User: The target is a DUF6508 domain-containing protein from Acidiphilium, possibly just one domain of it, and the binder is a 92-residue minibinder.
Target sequence: MASNRRTPTFADAPNEDAFDASNLEERLAAIAAFLPVFENPAFTFGKLERGTRSSEIVEIPAFSTLKEAESFVRTAYEAEWVYPFSWTDWVDTDEAKRLRNDPSFLAQADERQLAKLLTASIRADRFCDGALATDYETGLLTNILRRAAALLAIHRSAT
Starting binder sequence: SIIENAIKQLKQILEDAIENQEIITDEQIKQKEEEIEELFREALEKLSEEEQKELIEKATELVKQLLKENPNLTPKVRKFLLPTGQYLQWME

In silico complex, binder last:
Amino acid sequence: MASNRRTPTFADAPNEDAFDASNLEERLAAIAAFLPVFENPAFTFGKLERGTRSSEIVEIPAFSTLKEAESFVRTAYEAEWVYPFSWTDWVDTDEAKRLRNDPSFLAQADERQLAKLLTASIRADRFCDGALATDYETGLLTNILRRAAALLAIHRSAT
Amino acid sequence: SIIENAIKQLKQILEDAIENQEIITDEQIKQKEEEIEELFREALEKLSEEEQKELIEKATELVKQLLKENPNLTPKVRKFLLPTGQYLQWME
Repeated sequence: MASNRRTPTFADAPNEDAFDASNLEERLAAIAAFLPVFENPAFTFGKLERGTRSSEIVEIPAFSTLKEAESFVRTAYEAEWVYPFSWTDWVDTDEAKRLRNDPSFLAQADERQLAKLLTASIRADRFCDGALATDYETGLLTNILRRAAALLAIHRSAT
Repeated sequence: SIIENAIKQLKQILEDAIENQEIITDEQIKQKEEEIEELFREALEKLSEEEQKELIEKATELVKQLLKENPNLTPKVRKFLLPTGQYLQWME
């Protein structure tokens, strides 16, 4: 009788087949909704930009930008774009390096590859300050969302 | 507290690997991984769901701080610390 383990072991890294492929249209829509936010030149993951205050406004734009960044990360978790797999092994593979460094290759990525990229960026940020912000500044995150939007359009056209 | 003791023990395991990074073997890394697994199994068993989340968050911050303080780790020990952080994320 197989037992259900409550705590993981280092040897029990989930394999790639554990990616949940259900409800992808809704999950793609959830993250693609952030594409206009990422394409706004005033958006940053922690820099003051186009939010220079006028004499009538006391709010600091960095707080508004931070809330959008936090909302994106929360949405990625809630829509299961961040999922348990051995991202620390995967980031050293040729696949990961190519997805990160070749925009044409990323433009052809499937949903699992997008989830691996998002998982690696978001989880690495918990251990390496600025990892997620760097991936935004290089254009990687925006290209991930552009591919998510393209995949969403494919799902919708296949009704 | 159970959380403070668990964090202290985790810190000792990770710092021992860092201190001995030039000579540590793969077998010693596997033994430390087993120690971490047992440490968390024992601690989580005694903790409420909210306390478990607190333990995992504090352990994650410890790994982050050790990586920040030790930017020149050998590849073997860096690969031990990052997978420890990954292990913690699997428990979330």
How does this starting design sit on the target?

Expert: Three binder helices share the work. On the second, E33, I36 and E37 pack on the target's F10, and E37 also hydrogen-bonds to that residue's backbone. On the third, T60, V63 and K64 lie against the target's F127, with K64 forming a salt bridge to D129. The fourth runs past several patches: K79 pairs with the target's D92, Q86 hydrogen-bonds around S86 to T88, Y87 covers P8 to F10, Q89 meets R123 and F127, and W90 packs among P8, A13, P14 and P84. Just after it, E92 pairs with R126. Everything here, poses and binding effects alike, is computed; nothing has been measured.

User: The first round is L82K+E92L. What is the expected affinity change?

Expert: In the template, L82 only grazes the target's T88 and F127, while E92 holds its salt bridge with R126. The prediction is a decrease, so the template stays as it is. The model no longer settles on a clear pose, so there are no new contacts to read. The pair gives up an attraction to R126 and puts a charge beside F127, which may be why, but the two mutations can't be separated.

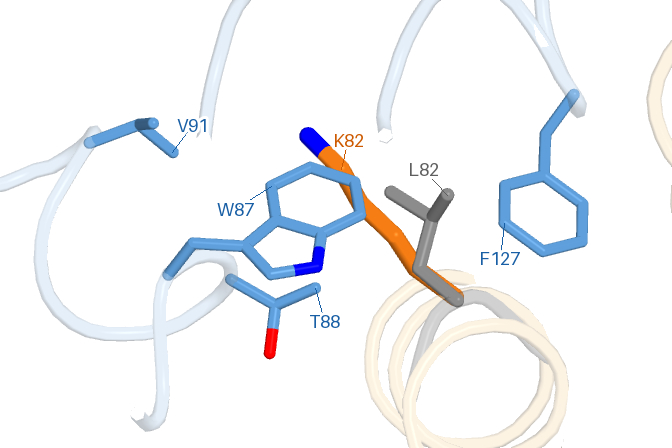
L82K laid onto the template's pose, with the old side chain gray, the new one orange and the target's W87, T88, V91 and F127 blue. Dashes in these pictures mark polar contacts in a single prediction; the description keeps to bonds found in a majority of the models.

User: Next is L67K. Predict its effect on complex formation with the target.

Expert: L67 sits on the third helix and lightly touches the target's F127. Complex formation is predicted to be disfavoured, and leucine stays. Again the model finds no pose it can commit to. A plausible reason is that lysine's charge is a poor match for an aromatic ring that leucine can meet with plain hydrophobic contact.

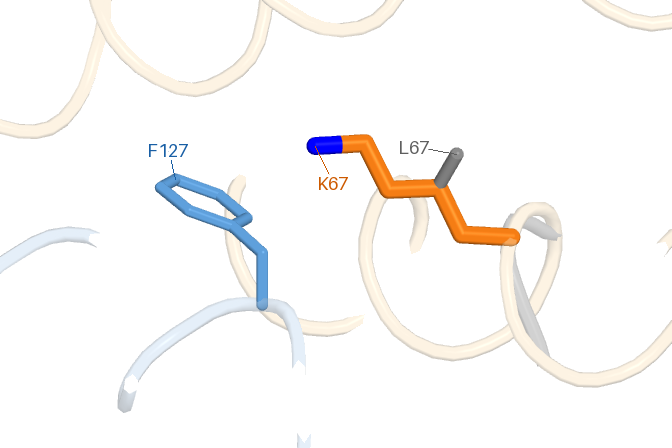
L67K laid onto the template's pose, with the target's F127.

User: What about M91L, which swaps one hydrophobic residue for another? Is it expected to be affinity-enhancing or affinity-reducing?

Expert: M91, near the end of the fourth helix, packs on the target's P8. The mutation is expected to be reducing, so methionine remains. The predicted placement becomes uncertain, and no contact can be read for L91. Since both side chains are hydrophobic and similar in size, the contacts don't explain this result.

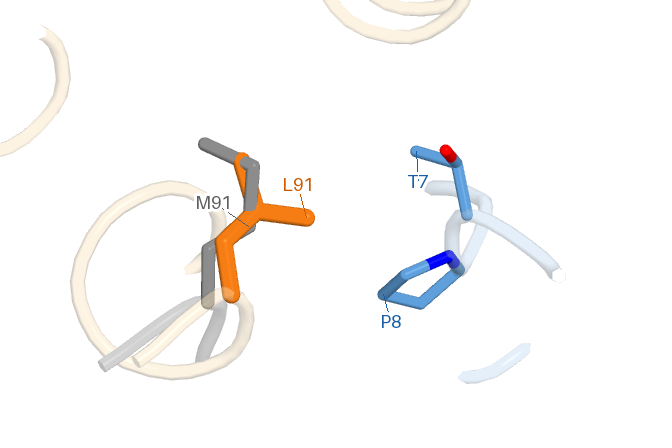
M91L near the target's T7 and P8.

User: K79D reverses a charge. How does binding shift, if at all?

Expert: K79 forms a salt bridge with the target's D92. Binding is predicted to shift downward, and K79 is kept. The model offers no dependable pose for the variant. The likely reason is simple: an aspartate here would face another acid, turning attraction into repulsion.

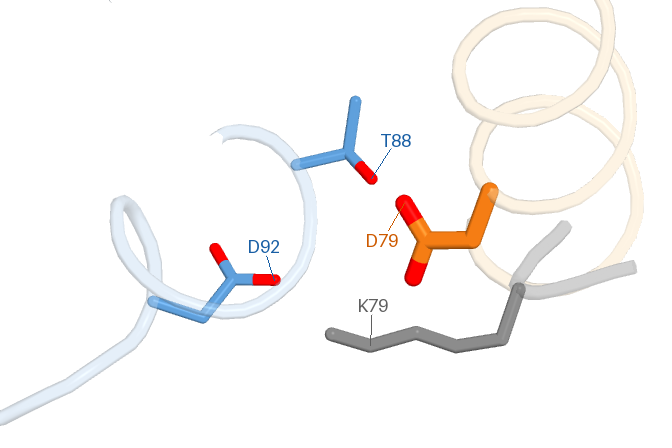
K79D near the target's T88 and D92.

User: Now P83M, also on the fourth helix. Is it expected to keep, gain or lose binding?

Expert: P83 makes only slight contact with the target's F10 and T88. The variant is likely to gain binding, and by a large margin, so M83 enters the template. M83 packs properly on both residues. Around it, K79 now also packs on the target's D89 and W90 reaches D12 and S86, though Y87 loses its hydrogen bond to the backbone of P8. Methionine's longer hydrophobic side chain probably fills space that proline left open.

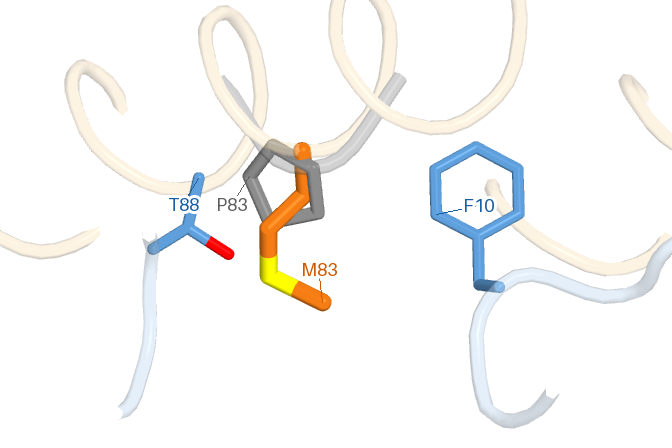
P83M with the target's F10 and T88.

User: With M83 in place, the next round is L44E+Q89D. What is the expected affinity change?

Expert: L44, on the second helix, has no steady contact with the target. Q89 packs on the target's R123 and F127. An increase is predicted, and both mutations join the template. E44 still touches nothing steadily, whereas binder D89 packs on R123, R126 and F127 and forms salt bridges with both arginines. T60 loses its packing on R126. An acid between two arginines makes chemical sense, but neither mutation was tested alone, so the credit stays shared.

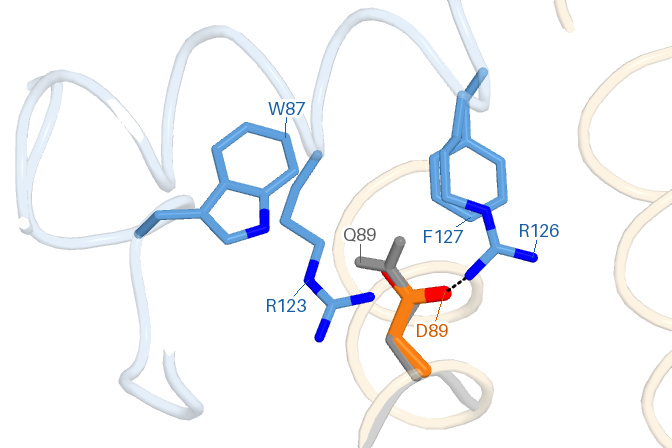
Q89D with the target's W87, R123, R126 and F127.

User: K64L trades a charge for a hydrophobic side chain. Predict the outcome for the complex.

Expert: K64 does two jobs: it packs on the target's F127 and forms a salt bridge with D129. Complex formation is predicted to be strongly disfavoured, so K64 stays. L64 merely grazes R126, and both of the old contacts are gone. Leucine cannot pair with an acid, which probably accounts for much of the loss.

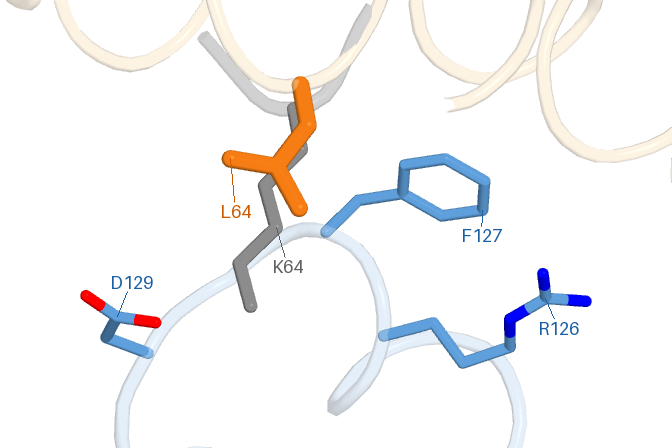
K64L with the target's R126, F127 and D129.

User: Is Q52R, at the start of the third helix, expected to be enhancing or reducing?

Expert: Q52 has no steady contact with the target. The mutation is expected to be neither, and the template is unchanged. R52 makes no steady contact either, which fits a position lying outside the working interface.

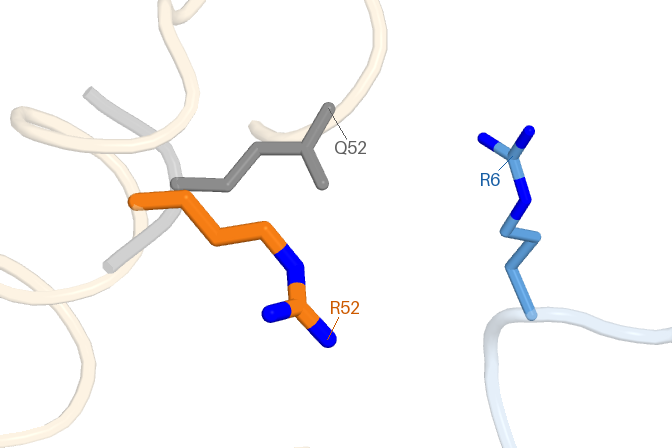
Q52R with the target's R6.

User: Back to position 67, this time with L67M. How does binding shift?

Expert: In the current template L67 packs on the target's F127. Binding isn't predicted to shift noticeably, and leucine is retained. M67 touches F127 and C128 only lightly, yet the prediction holds steady. Staying hydrophobic and of similar bulk may be enough here, in contrast to the lysine tried earlier.

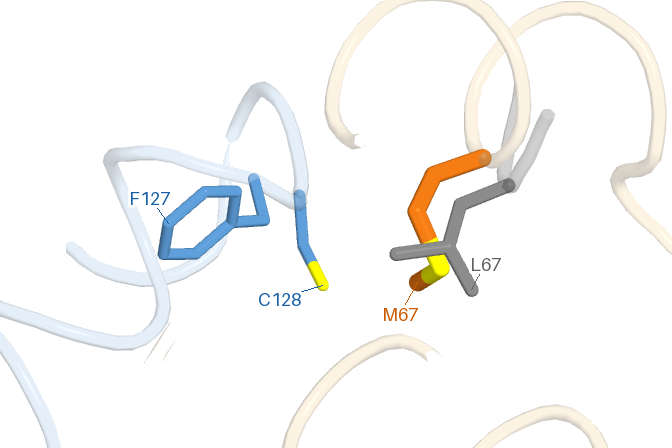
L67M with the target's F127 and C128.

User: D89L removes the acid that arrived with L44E. Is binding likely to be kept, gained or lost?

Expert: Binder D89 packs on R123, R126 and F127 and pairs with both arginines. The variant is likely to keep its binding, at about the same level, and the template holds on to D89. L89 packs on the same three residues without the salt bridges, and E92 loses its own bridge to R126. Leucine's hydrophobic contact may compensate for the lost charge pairs in this version of the binder.

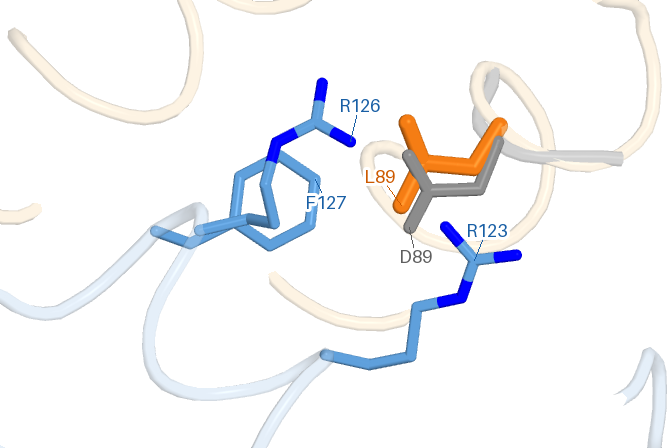
D89L with the target's R123, R126 and F127.

User: The next round is Y87R+D89G. What is the expected affinity change?

Expert: Y87 packs on the target's P8, T9 and F10, and D89 is placed as before among R123, R126 and F127. A large decrease is predicted, and neither mutation is kept. R87 retains only F10, and G89 just brushes the two arginines. E37 also loses its hydrogen bond to the backbone of F10, and W90 its packing on F85 and S86. The likely cause is the loss of an aromatic ring and of a whole side chain, though the round can't say which matters more.

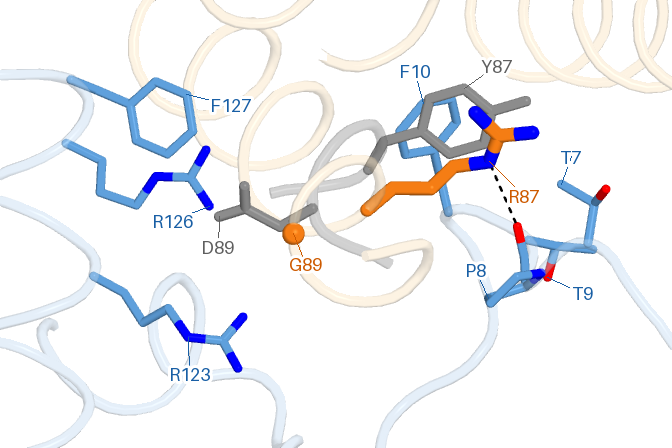
Y87R and D89G with the target's T7, P8, T9, F10, R123, R126 and F127.

User: And E33W+D89E? Predict the effect on complex formation.

Expert: E33 packs on the target's F10, and D89 bridges R123 and R126. Complex formation is predicted to be strongly disfavoured, so the template stands. W33 finds no steady contact, and I36 and T84 also come away from F10, while W90 loses F85. E89 keeps its packing and the bridge to R123, gains a hydrogen bond to W87, but drops the bridge to R126. Tryptophan's bulk may be disturbing the fit around F10, but the two mutations remain entangled.

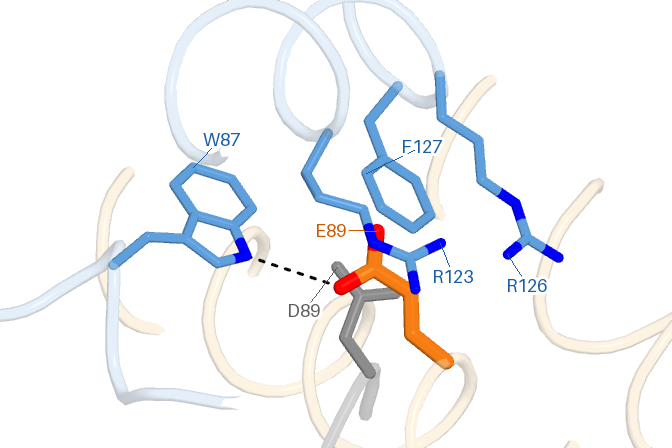
D89E with the target's W87, R123, R126 and F127.

User: T60K puts a positive charge on the third helix. Is it expected to be enhancing or reducing?

Expert: T60 packs on the target's F127, with R126 nearby. The mutation is expected to be enhancing, and K60 enters the template. K60 packs on both F127 and R126, despite sitting close to the arginine's like charge; K64 is now near it too. Binder E57 and E61 gain salt bridges with R126, while D89 and E92 give theirs up, leaving D89 paired with R123. The longer side chain adds contact, and the neighbouring glutamates probably offset the repulsion.

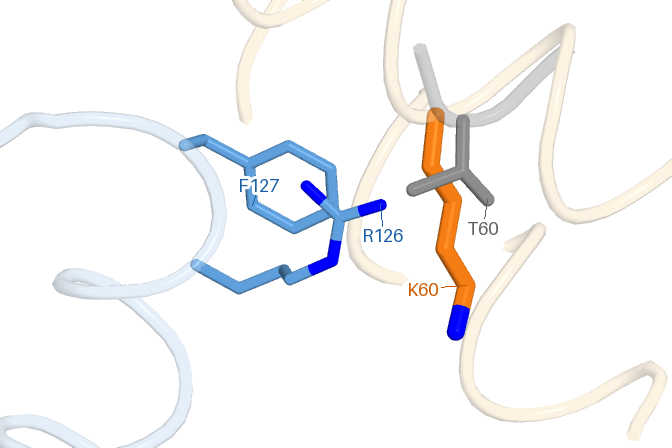
T60K with the target's R126 and F127.

User: With K60 in the template, how does D89I shift binding?

Expert: Binder D89 now packs on R123 and F127 and pairs with R123. Binding is predicted to shift sharply downward, so the acid stays. I89 packs on R126 and F127 but leaves R123. E57 and E61 lose their bridges to R126, and K60 its packing there; a new bridge from E92 to R126 and a hydrogen bond from Q86 to W87 don't make up for it. Losing the charge pair with R123 is the likeliest reason.

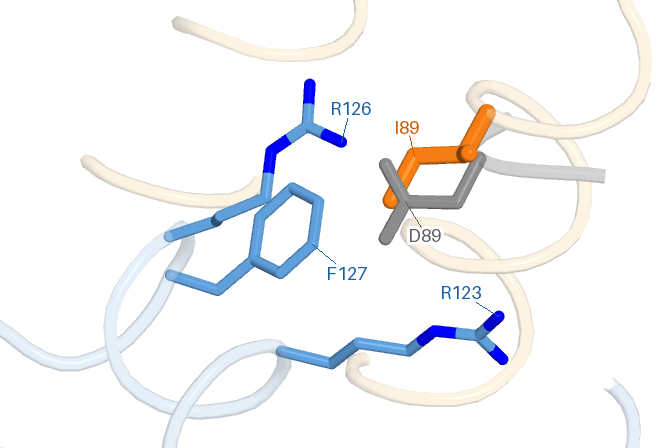
D89I with the target's R123, R126 and F127.

User: Is the E61S+T84I variant expected to keep, gain or lose binding?

Expert: E61 holds a salt bridge with the target's R126, and T84 packs on F10. The variant is likely to lose binding, and the template doesn't change. S61 touches nothing steadily, while I84 still packs on F10. E57 loses its bridge to R126 and K60 its packing there, although D89 picks up R126 and E44 hydrogen-bonds to T7. Serine's missing charge is a reasonable suspect, but T84I can't be cleared.

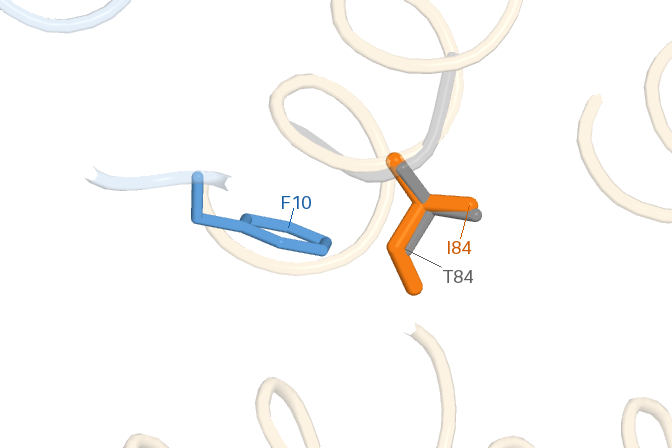
T84I with the target's F10.

User: R78F+K79I takes two positive charges off the fourth helix. What is the expected affinity change?

Expert: R78 barely meets the target's C128, but K79 pairs with two target acids, D89 and D92. A large decrease is predicted, and both original residues stay. Neither F78 nor I79 makes a steady contact. Isoleucine can't form the salt bridges, which probably matters, and the earlier K79D result points the same way, though R78F may contribute.

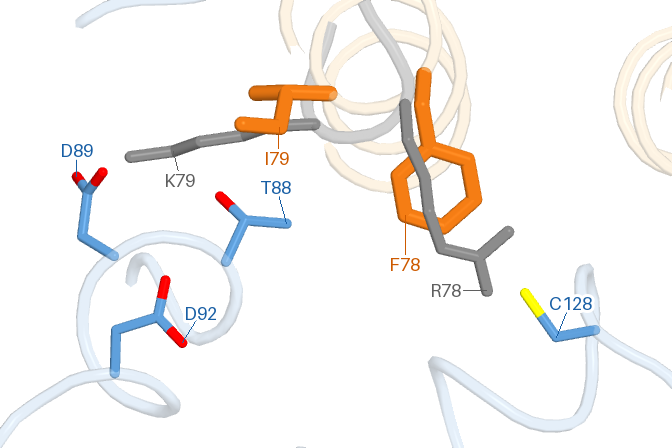
R78F and K79I with the target's T88, D89, D92 and C128.

User: D89L made little difference before K60 arrived. Predict its outcome on complex formation now.

Expert: D89 still packs on the target's R123 and F127 and bridges R123. Complex formation is now predicted to be strongly disfavoured, and D89 remains. L89 packs on the same two residues but has no charge to offer R123. E57 and E61 lose their bridges to R126, and K60 its packing there. New hydrogen bonds from E44 to T7 and from Y87 to the backbone of P8 don't rescue it. With K60 adding positive charge nearby, the acid may matter more than it did.

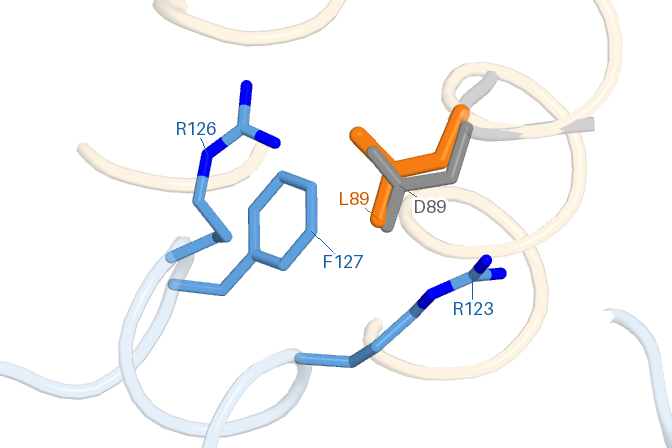
D89L, in the template carrying K60, with the target's R123, R126 and F127.

User: And L67G? Is it expected to be enhancing or reducing?

Expert: L67 packs on the target's F127. The mutation is expected to be strongly reducing, and leucine stays. G67 scarcely reaches F127, K60 loses both F127 and R126, and E57 loses its bridge to R126. Some contacts appear elsewhere: E44 with T7, K68 with D129 and R78 with C128. Glycine has no side chain to cover the ring, the probable root of the loss.

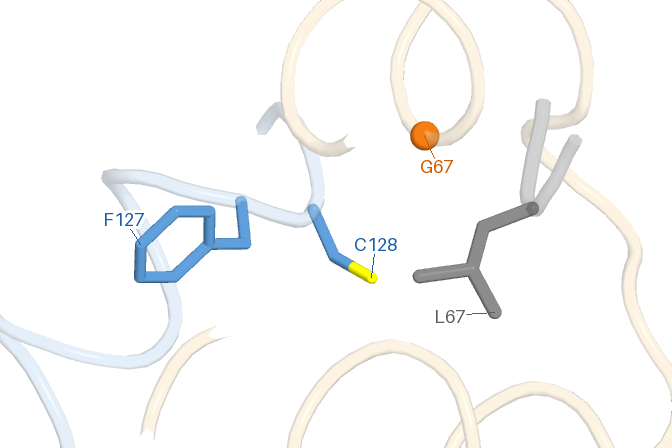
L67G with the target's F127 and C128.

User: Which design stands at the end?

Expert: The best is the template carrying P83M+L44E+Q89D+T60K, predicted to bind far better than the starting design.
Final binder sequence: SIIENAIKQLKQILEDAIENQEIITDEQIKQKEEEIEELFREAEEKLSEEEQKELIEKAKELVKQLLKENPNLTPKVRKFLLMTGQYLDWME

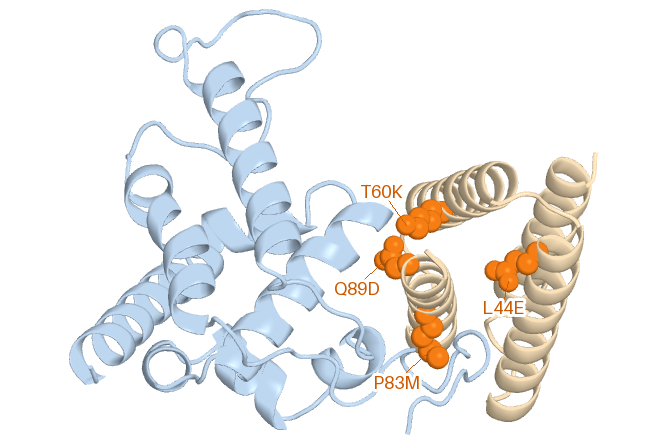
The whole final complex, with the target pale blue, the binder pale orange and the side chains that differ from the start as orange spheres.

User: So what does this target want from a binder?

Expert: The predictions favor hydrophobic cover over two target rings, with charges matched around them. At F10, M83 brings the clearest gain, working beside E33, I36, E37, T84 and Y87. Replacing E33 or Y87 coincided with large predicted losses, but always alongside a change at position 89. At F127, position 67 needs a hydrophobic side chain with some bulk: leucine and methionine look equivalent, while lysine and glycine do worse.

The charges follow the target's own. Its acids favor lysine at 64, facing D129, and at 79, facing D89 and D92; leucine at 64 and aspartate at 79 are each predicted to hurt. Its arginines favor acids: binder D89 for R123, E57 and E61 for R126. The need for D89 depends on context, since leucine there is tolerated before K60 and costly after it. K60 itself shows that a lysine near an arginine can help when glutamates sit close by.

W90 and Q86 make broad contacts but were never varied, so keeping them is only prudent. M91 is best left alone, for reasons the contacts don't show. Position 52 seems free to change, and L44E has never been judged by itself. Above all, avoid swapping a paired charge for a greasy side chain, or placing a charge where leucine covers F127.